Side-chain substitutions in a minibinder against a discoidin domain-containing protein

The target, a discoidin domain-containing protein from Actinomycetes, or possibly one domain of it: MAVGAARPGRGVRDHEHATPTTDLARGRPTATSSHTQGYVGGHVVDGDAHSYWESVGGAFPQWVQVDLGTATSIGRLVLGLPPSAAWTTRTQTLAVQASTDGTTWRTIVAPAGRVFDPATGNQVGVTFATTTTRYVRIQVTGNTGWPAGQLSRLEVYAA

The starting minibinder, 89 residues long: SEEMKRILKEMKLTVLDMIWIIKNKMFPIMQKIKKAEDNANGDDDDDDDGGGILSEAEVAVLKKQLKELKRILEVLNVIRRIILEMLAQ

Backbone model:
Amino acid sequence: MAVGAARPGRGVRDHEHATPTTDLARGRPTATSSHTQGYVGGHVVDGDAHSYWESVGGAFPQWVQVDLGTATSIGRLVLGLPPSAAWTTRTQTLAVQASTDGTTWRTIVAPAGRVFDPATGNQVGVTFATTTTRYVRIQVTGNTGWPAGQLSRLEVYAA
Amino acid sequence: SEEMKRILKEMKLTVLDMIWIIKNKMFPIMQKIKKAEDNANGDDDDDDDGGGILSEAEVAVLKKQLKELKRILEVLNVIRRIILEMLAQ
């Protein structure tokens, strides 16, 4: 094996350019507090930015969660809504929660308003201190654009 | 066929946008009705924004508009489900 081709500090895989780019949540099992009209939780991990989860209306809190399959060190999420001009700007109040067993939950990002704006792709990045967890949950307590929790993408990246 | 699947995918995107356009029209109406119901409970009379009190007749018009939009939304959701069912074959 020719393993000595890379020079020190140089190479195709320079770590300065290697941010975590693998979405750990893609295709993973999901669960939700509720959903309506076939807008199921799996839509947040299916790779289709236009498919979305929507909770029942008129009741908060609502949540969607993903099972990463094993305890994993994570530090960044990307959250999205459909990147269509029809999905006009809205603010959802979101918290990020973590669990190792799926039943005991810890808030790792406090509830905060997050602006989804189609002018910038209707996506929001959330970073947090390195957390080892198996389950990641987005809990929604408010939405200025519709009285339900809504999400088309829940992407999870390693720390 | 592959051609039919391409057409169905484009129809899916269009229907999803139409669904959200309808929801965008519904939400302000829902908010106006809720504000009117809150005013009927006496919650809002110390504000000077003046335009917050709707007559019973105006509320009835809003509720009729909302019902019509809900009907359109129901039809769009049926179309969406049919398209998804056809794409799954």

The site is built mostly from target loops. It combines aromatic and nonpolar surface (Y39, H50, A86, W87, W146, P147) with polar groups (Q37, S84, R90, Q150) and two acids (D48, E54). Every structure shown here is a computed model, and every effect on binding is a prediction, not a measurement.

Helix 1 of the binder supplies most of the starting contacts. Its K12 and K23 form salt bridges with target D48 and E54, respectively. Between them, L13 and L16 rest against target H50, D17 hydrogen-bonds to target S84, and W20 lies among target A86, W87, R90, W146 and Q150. Both W20 and N24 hydrogen-bond to the backbone of target A86. Farther along, M26, F27 and M30 gather around target W146. From helix 2, N77 and R80 reach target Q37 and Y39. Each design below is made from the best sequence so far, called the parent sequence, and is compared with it.

1. F27M leaves predicted affinity about the same. The phenylalanine in helix 1 covers target T144, G145, W146 and P147, and methionine retains all but T144. Elsewhere, binder N77 loses its hydrogen bond to target Q37. A flexible hydrophobic chain appears to be an adequate replacement for the ring, but it brings no advantage, and F27 stays.

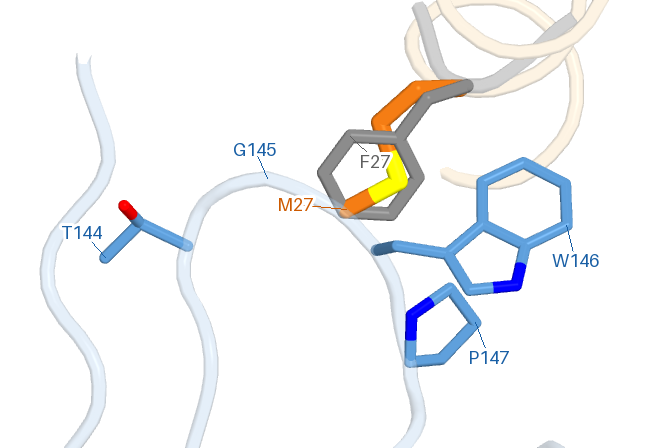
F27M beside target T144, G145, W146 and P147, with the old side chain in gray, the new one in orange and the target's residues in blue. These views use one predicted model apiece and draw its polar contacts as dashes; some don't hold up in repeat predictions, and the text doesn't count them.

2. With L13D, computed binding goes up. Aspartate lies against target H50, as leucine does, and brings a negative charge close to target D48. A carboxylate may suit the neighboring histidine, but the nearby acid should repel it, so the contacts do not readily explain the gain. L13D enters the parent sequence.

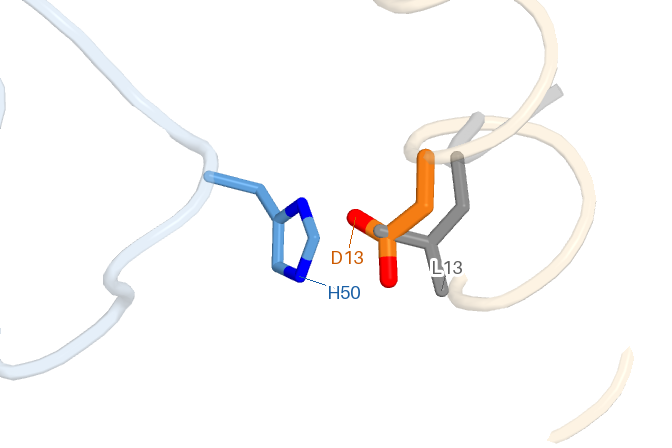
L13D beside target H50.

3. The design combining D13E and K23M ranks far worse. It has no reliably modelled position on the target, so its contacts cannot be described. Methionine cannot reproduce the salt bridge from K23 to target E54, while glutamate lengthens the acid beside target H50 and D48. Either substitution could be responsible, and both are dropped.

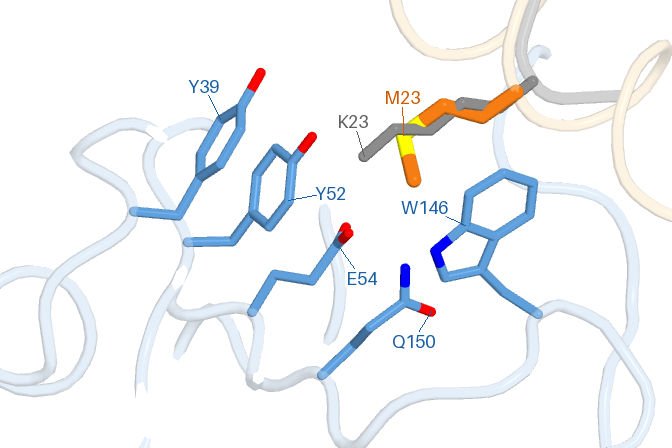
K23M, with the variant laid onto the parent's pose, among target Y39, Y52, E54, W146 and Q150.

4. N39R makes little difference to computed binding. Neither asparagine nor arginine at this helix 1 position keeps a consistent contact with the target, which probably explains why the added charge matters so little. The parent sequence is unchanged.

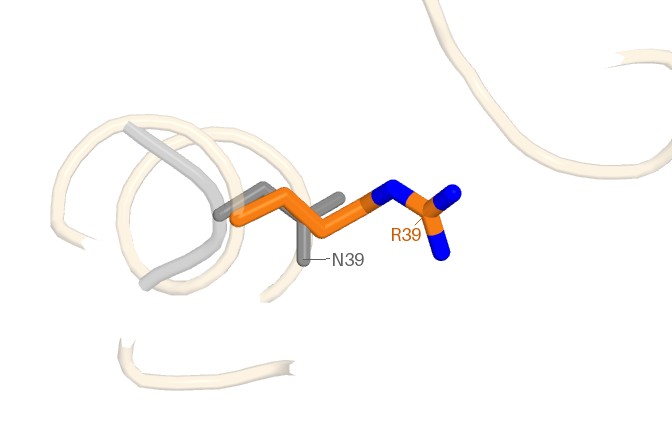
N39R, with no target residue close enough to be drawn.

5. Predicted affinity holds roughly level with N77E. Asparagine hydrogen-bonds to target Q37 and Y39, whereas glutamate lies against both and bonds only to Y39. Two binder arginines gain hydrogen bonds, R80 to target Y39 and R81 to target Q37. The polar network seems to rearrange into one of similar worth, and the design is set aside.

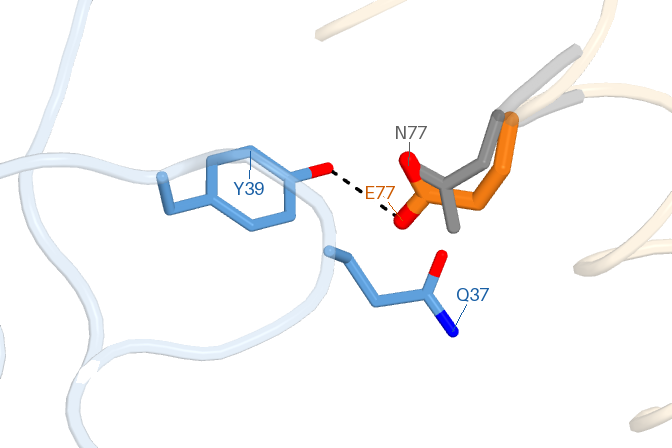
N77E beside target Q37 and Y39.

6. When D13R and M30P are made together, predicted affinity falls. Arginine stays against target H50, adds a hydrogen bond to it and removes the like-charge pairing with target D48. Proline gives up the methionine's contacts with target W146 and P147, and it also tends to disrupt helices. M30P is therefore the likelier cause, although the pair does not separate the two effects. Neither is kept.

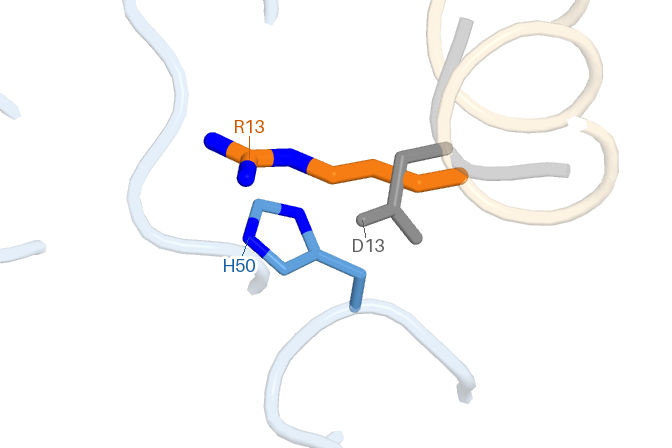
D13R beside target H50.

7. F27E sends computed binding sharply down. Of the target stretch from T144 to P147 that phenylalanine covers, glutamate touches only W146, and a new contact between binder L16 and target Y52 does not compensate. Since methionine is tolerated here, the likely requirement is hydrophobic bulk. A carboxylate covers less of the loop and is costly to remove from water. F27 remains.

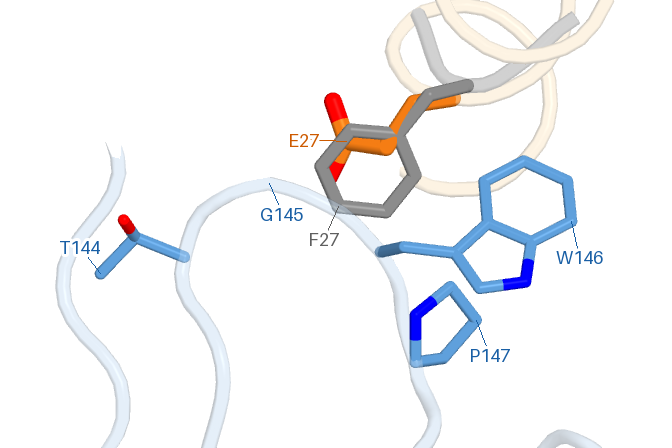
F27E against target T144, G145, W146 and P147.

8. The D17E design ranks about even with the parent sequence. The longer acid keeps the hydrogen bond to target S84 but no longer rests on target A86. On helix 2, R80 gains a hydrogen bond to the backbone of target G38, while N77 loses one to target Q37. The serine contact apparently accommodates either chain length. D17 is retained.

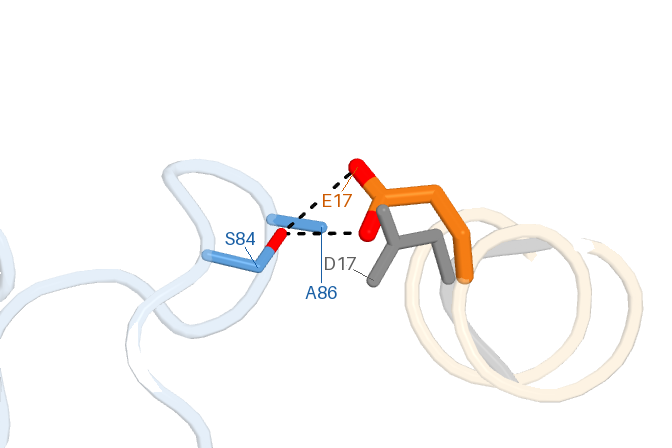
D17E beside target S84 and A86.

9. Pairing D17N with K23E makes predicted affinity fall steeply. The binder adopts a different pose, in which N17 has no lasting target contact and E23 hydrogen-bonds to target S84 and W87. Gone are the bond from D17 to target S84 and the salt bridge from K23 to target E54. In the old pose, E23 would face another acid, a plausible reason for the shift, though this design alone cannot apportion the loss. Both substitutions are discarded.

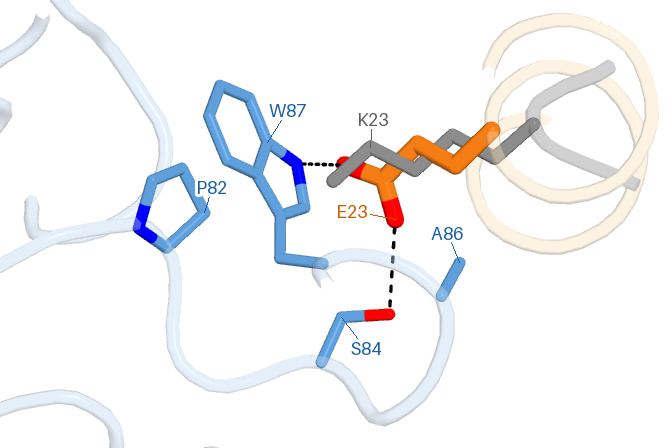
K23E, with the old binder laid onto the new pose, near target P82, S84, A86 and W87.

10. Computed binding goes down with K12Y. The lysine's salt bridge to target D48 disappears, and tyrosine finds no stable partner. Binder K9 now pairs with D48, yet the design does not recover, which suggests that a positive charge is useful at position 12 in particular. K12 stays.

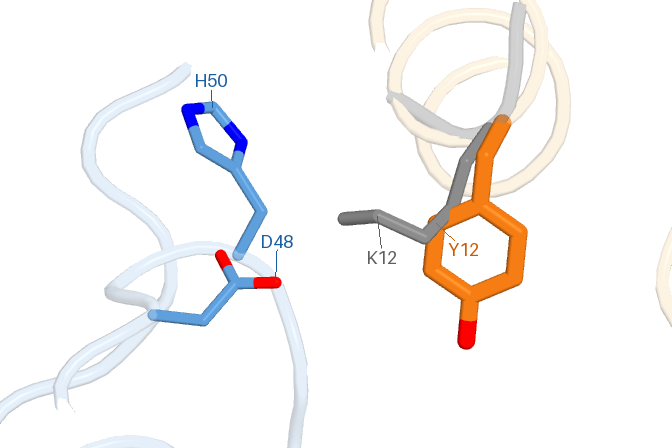
K12Y near target D48 and H50.

11. N77L ranks far worse than the parent sequence. Leucine touches target Q37, but its side chain cannot make the asparagine's hydrogen bonds to target Q37 and Y39. Glutamate, which is tolerated in design 5, preserves the bond to Y39, so a polar partner for that tyrosine appears to matter most. The leucine is not carried forward.

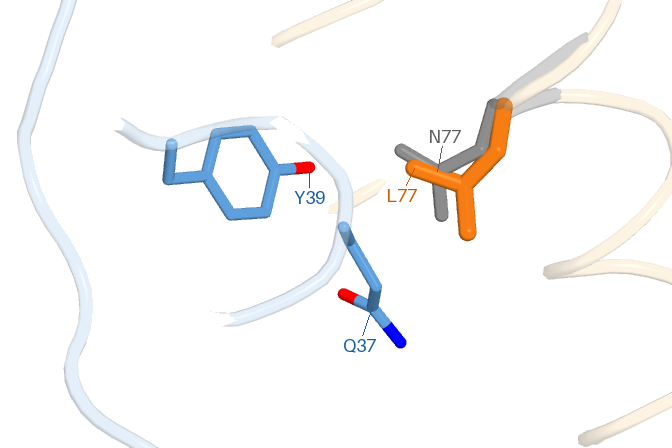
N77L beside target Q37 and Y39.

12. D17N on its own leaves predicted affinity essentially unchanged. The amide still hydrogen-bonds to target S84, although the contact with target A86 lapses. Position 17 thus seems not to need a charge. The result also points to K23E as the main liability in design 9, alone or in concert with D17N. The parent sequence keeps D17.

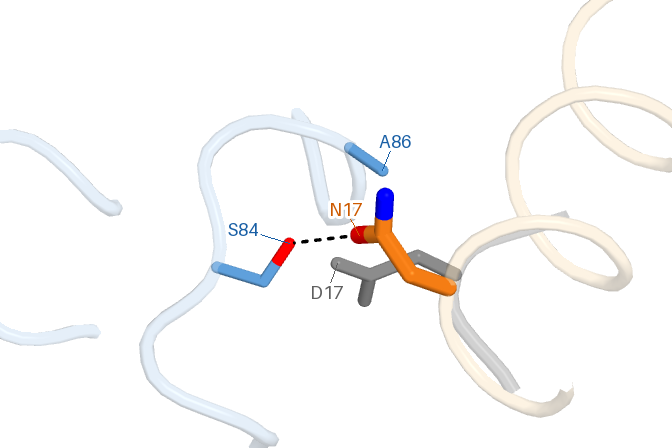
D17N beside target S84 and A86.

13. With N77E and L84E together, predicted affinity rises. E77 again lies against target Q37 and Y39 and hydrogen-bonds to the tyrosine. Binder R80 trades its bond to the backbone of target Q37 for one to Y39, and binder K9 gains a salt bridge with target D48. Binder position 84 has no persistent target contact as either leucine or glutamate. Because N77E alone is neutral in the same parent sequence, the gain seems to require L84E, by itself or in combination, though no direct contact explains why. Both substitutions join L13D in the parent sequence.

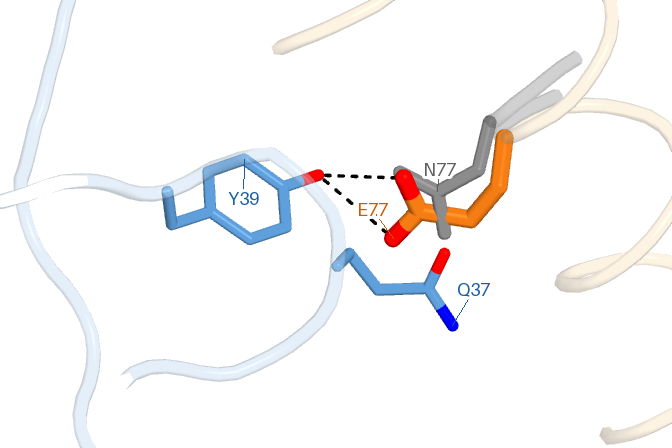
N77E with target Q37 and Y39.

14. L16Y lowers computed binding. In the current parent sequence, leucine only grazes target Y39, H50 and Y52, whereas tyrosine presses against target H50, S51 and Y52. The closer contact does not account for the loss; perhaps the larger ring crowds the helix or partly buries its hydroxyl without a partner. L16 is kept.

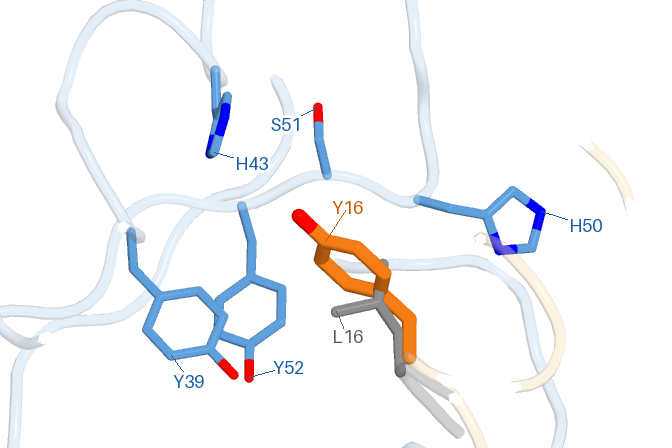
L16Y among target Y39, H43, H50, S51 and Y52.

15. The W20I design ranks better. In the parent sequence, tryptophan contacts target W87, R90, W146 and Q150 but no longer has its original hydrogen bond to target A86. The smaller isoleucine sits on target A86 and W87. Its binder neighbors also gain contacts, with I21 reaching target A86 and N24 hydrogen-bonding to target R90. Removing the bulky indole may let this stretch of helix settle more snugly against the loop. W20I is carried forward.

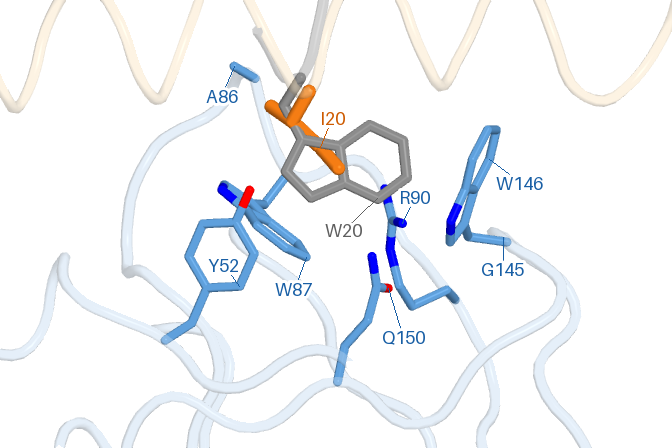
W20I among target Y52, A86, W87, R90, G145, W146 and Q150.

The best design overall is design 15, which carries L13D, W20I, N77E and L84E. It ranks far better than the starting minibinder in predicted binding, and its interface is modelled with confidence.

Its sequence: SEEMKRILKEMKDTVLDMIIIIKNKMFPIMQKIKKAEDNANGDDDDDDDGGGILSEAEVAVLKKQLKELKRILEVLEVIRRIIEEMLAQ

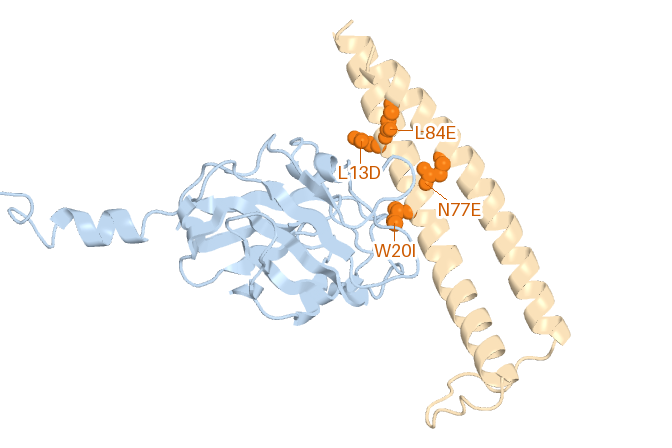
The final complex, with the target in pale blue, the binder in pale orange and the side chains that differ from the start as orange spheres.

For this target, the predictions favor a hydrophobic patch supported by well-placed charges and hydrogen bonds. Binder M26, F27 and M30 cover the target loop around W146. Position 27 accepts phenylalanine or methionine but fares badly with glutamate. At position 20, compact isoleucine against target A86 and W87 is preferred to tryptophan, with I21 and N24 contributing alongside it. Lysines at binder positions 12 and 23 match target D48 and E54, although the evidence for K23 comes only from paired substitutions.

Among the polar positions, binder residue 17 reaches target S84 about equally well as aspartate, glutamate or asparagine, and residue 13 does better as aspartate than as leucine beside target H50. Position 77 favors a side chain that can hydrogen-bond to target Y39, supported by binder R80, and glutamate there ranks best when accompanied by L84E. The predictions argue against leucine at 77, an acid at 27 and tyrosine at 12 or 16, and, less certainly, against replacing K23 or placing proline at 30.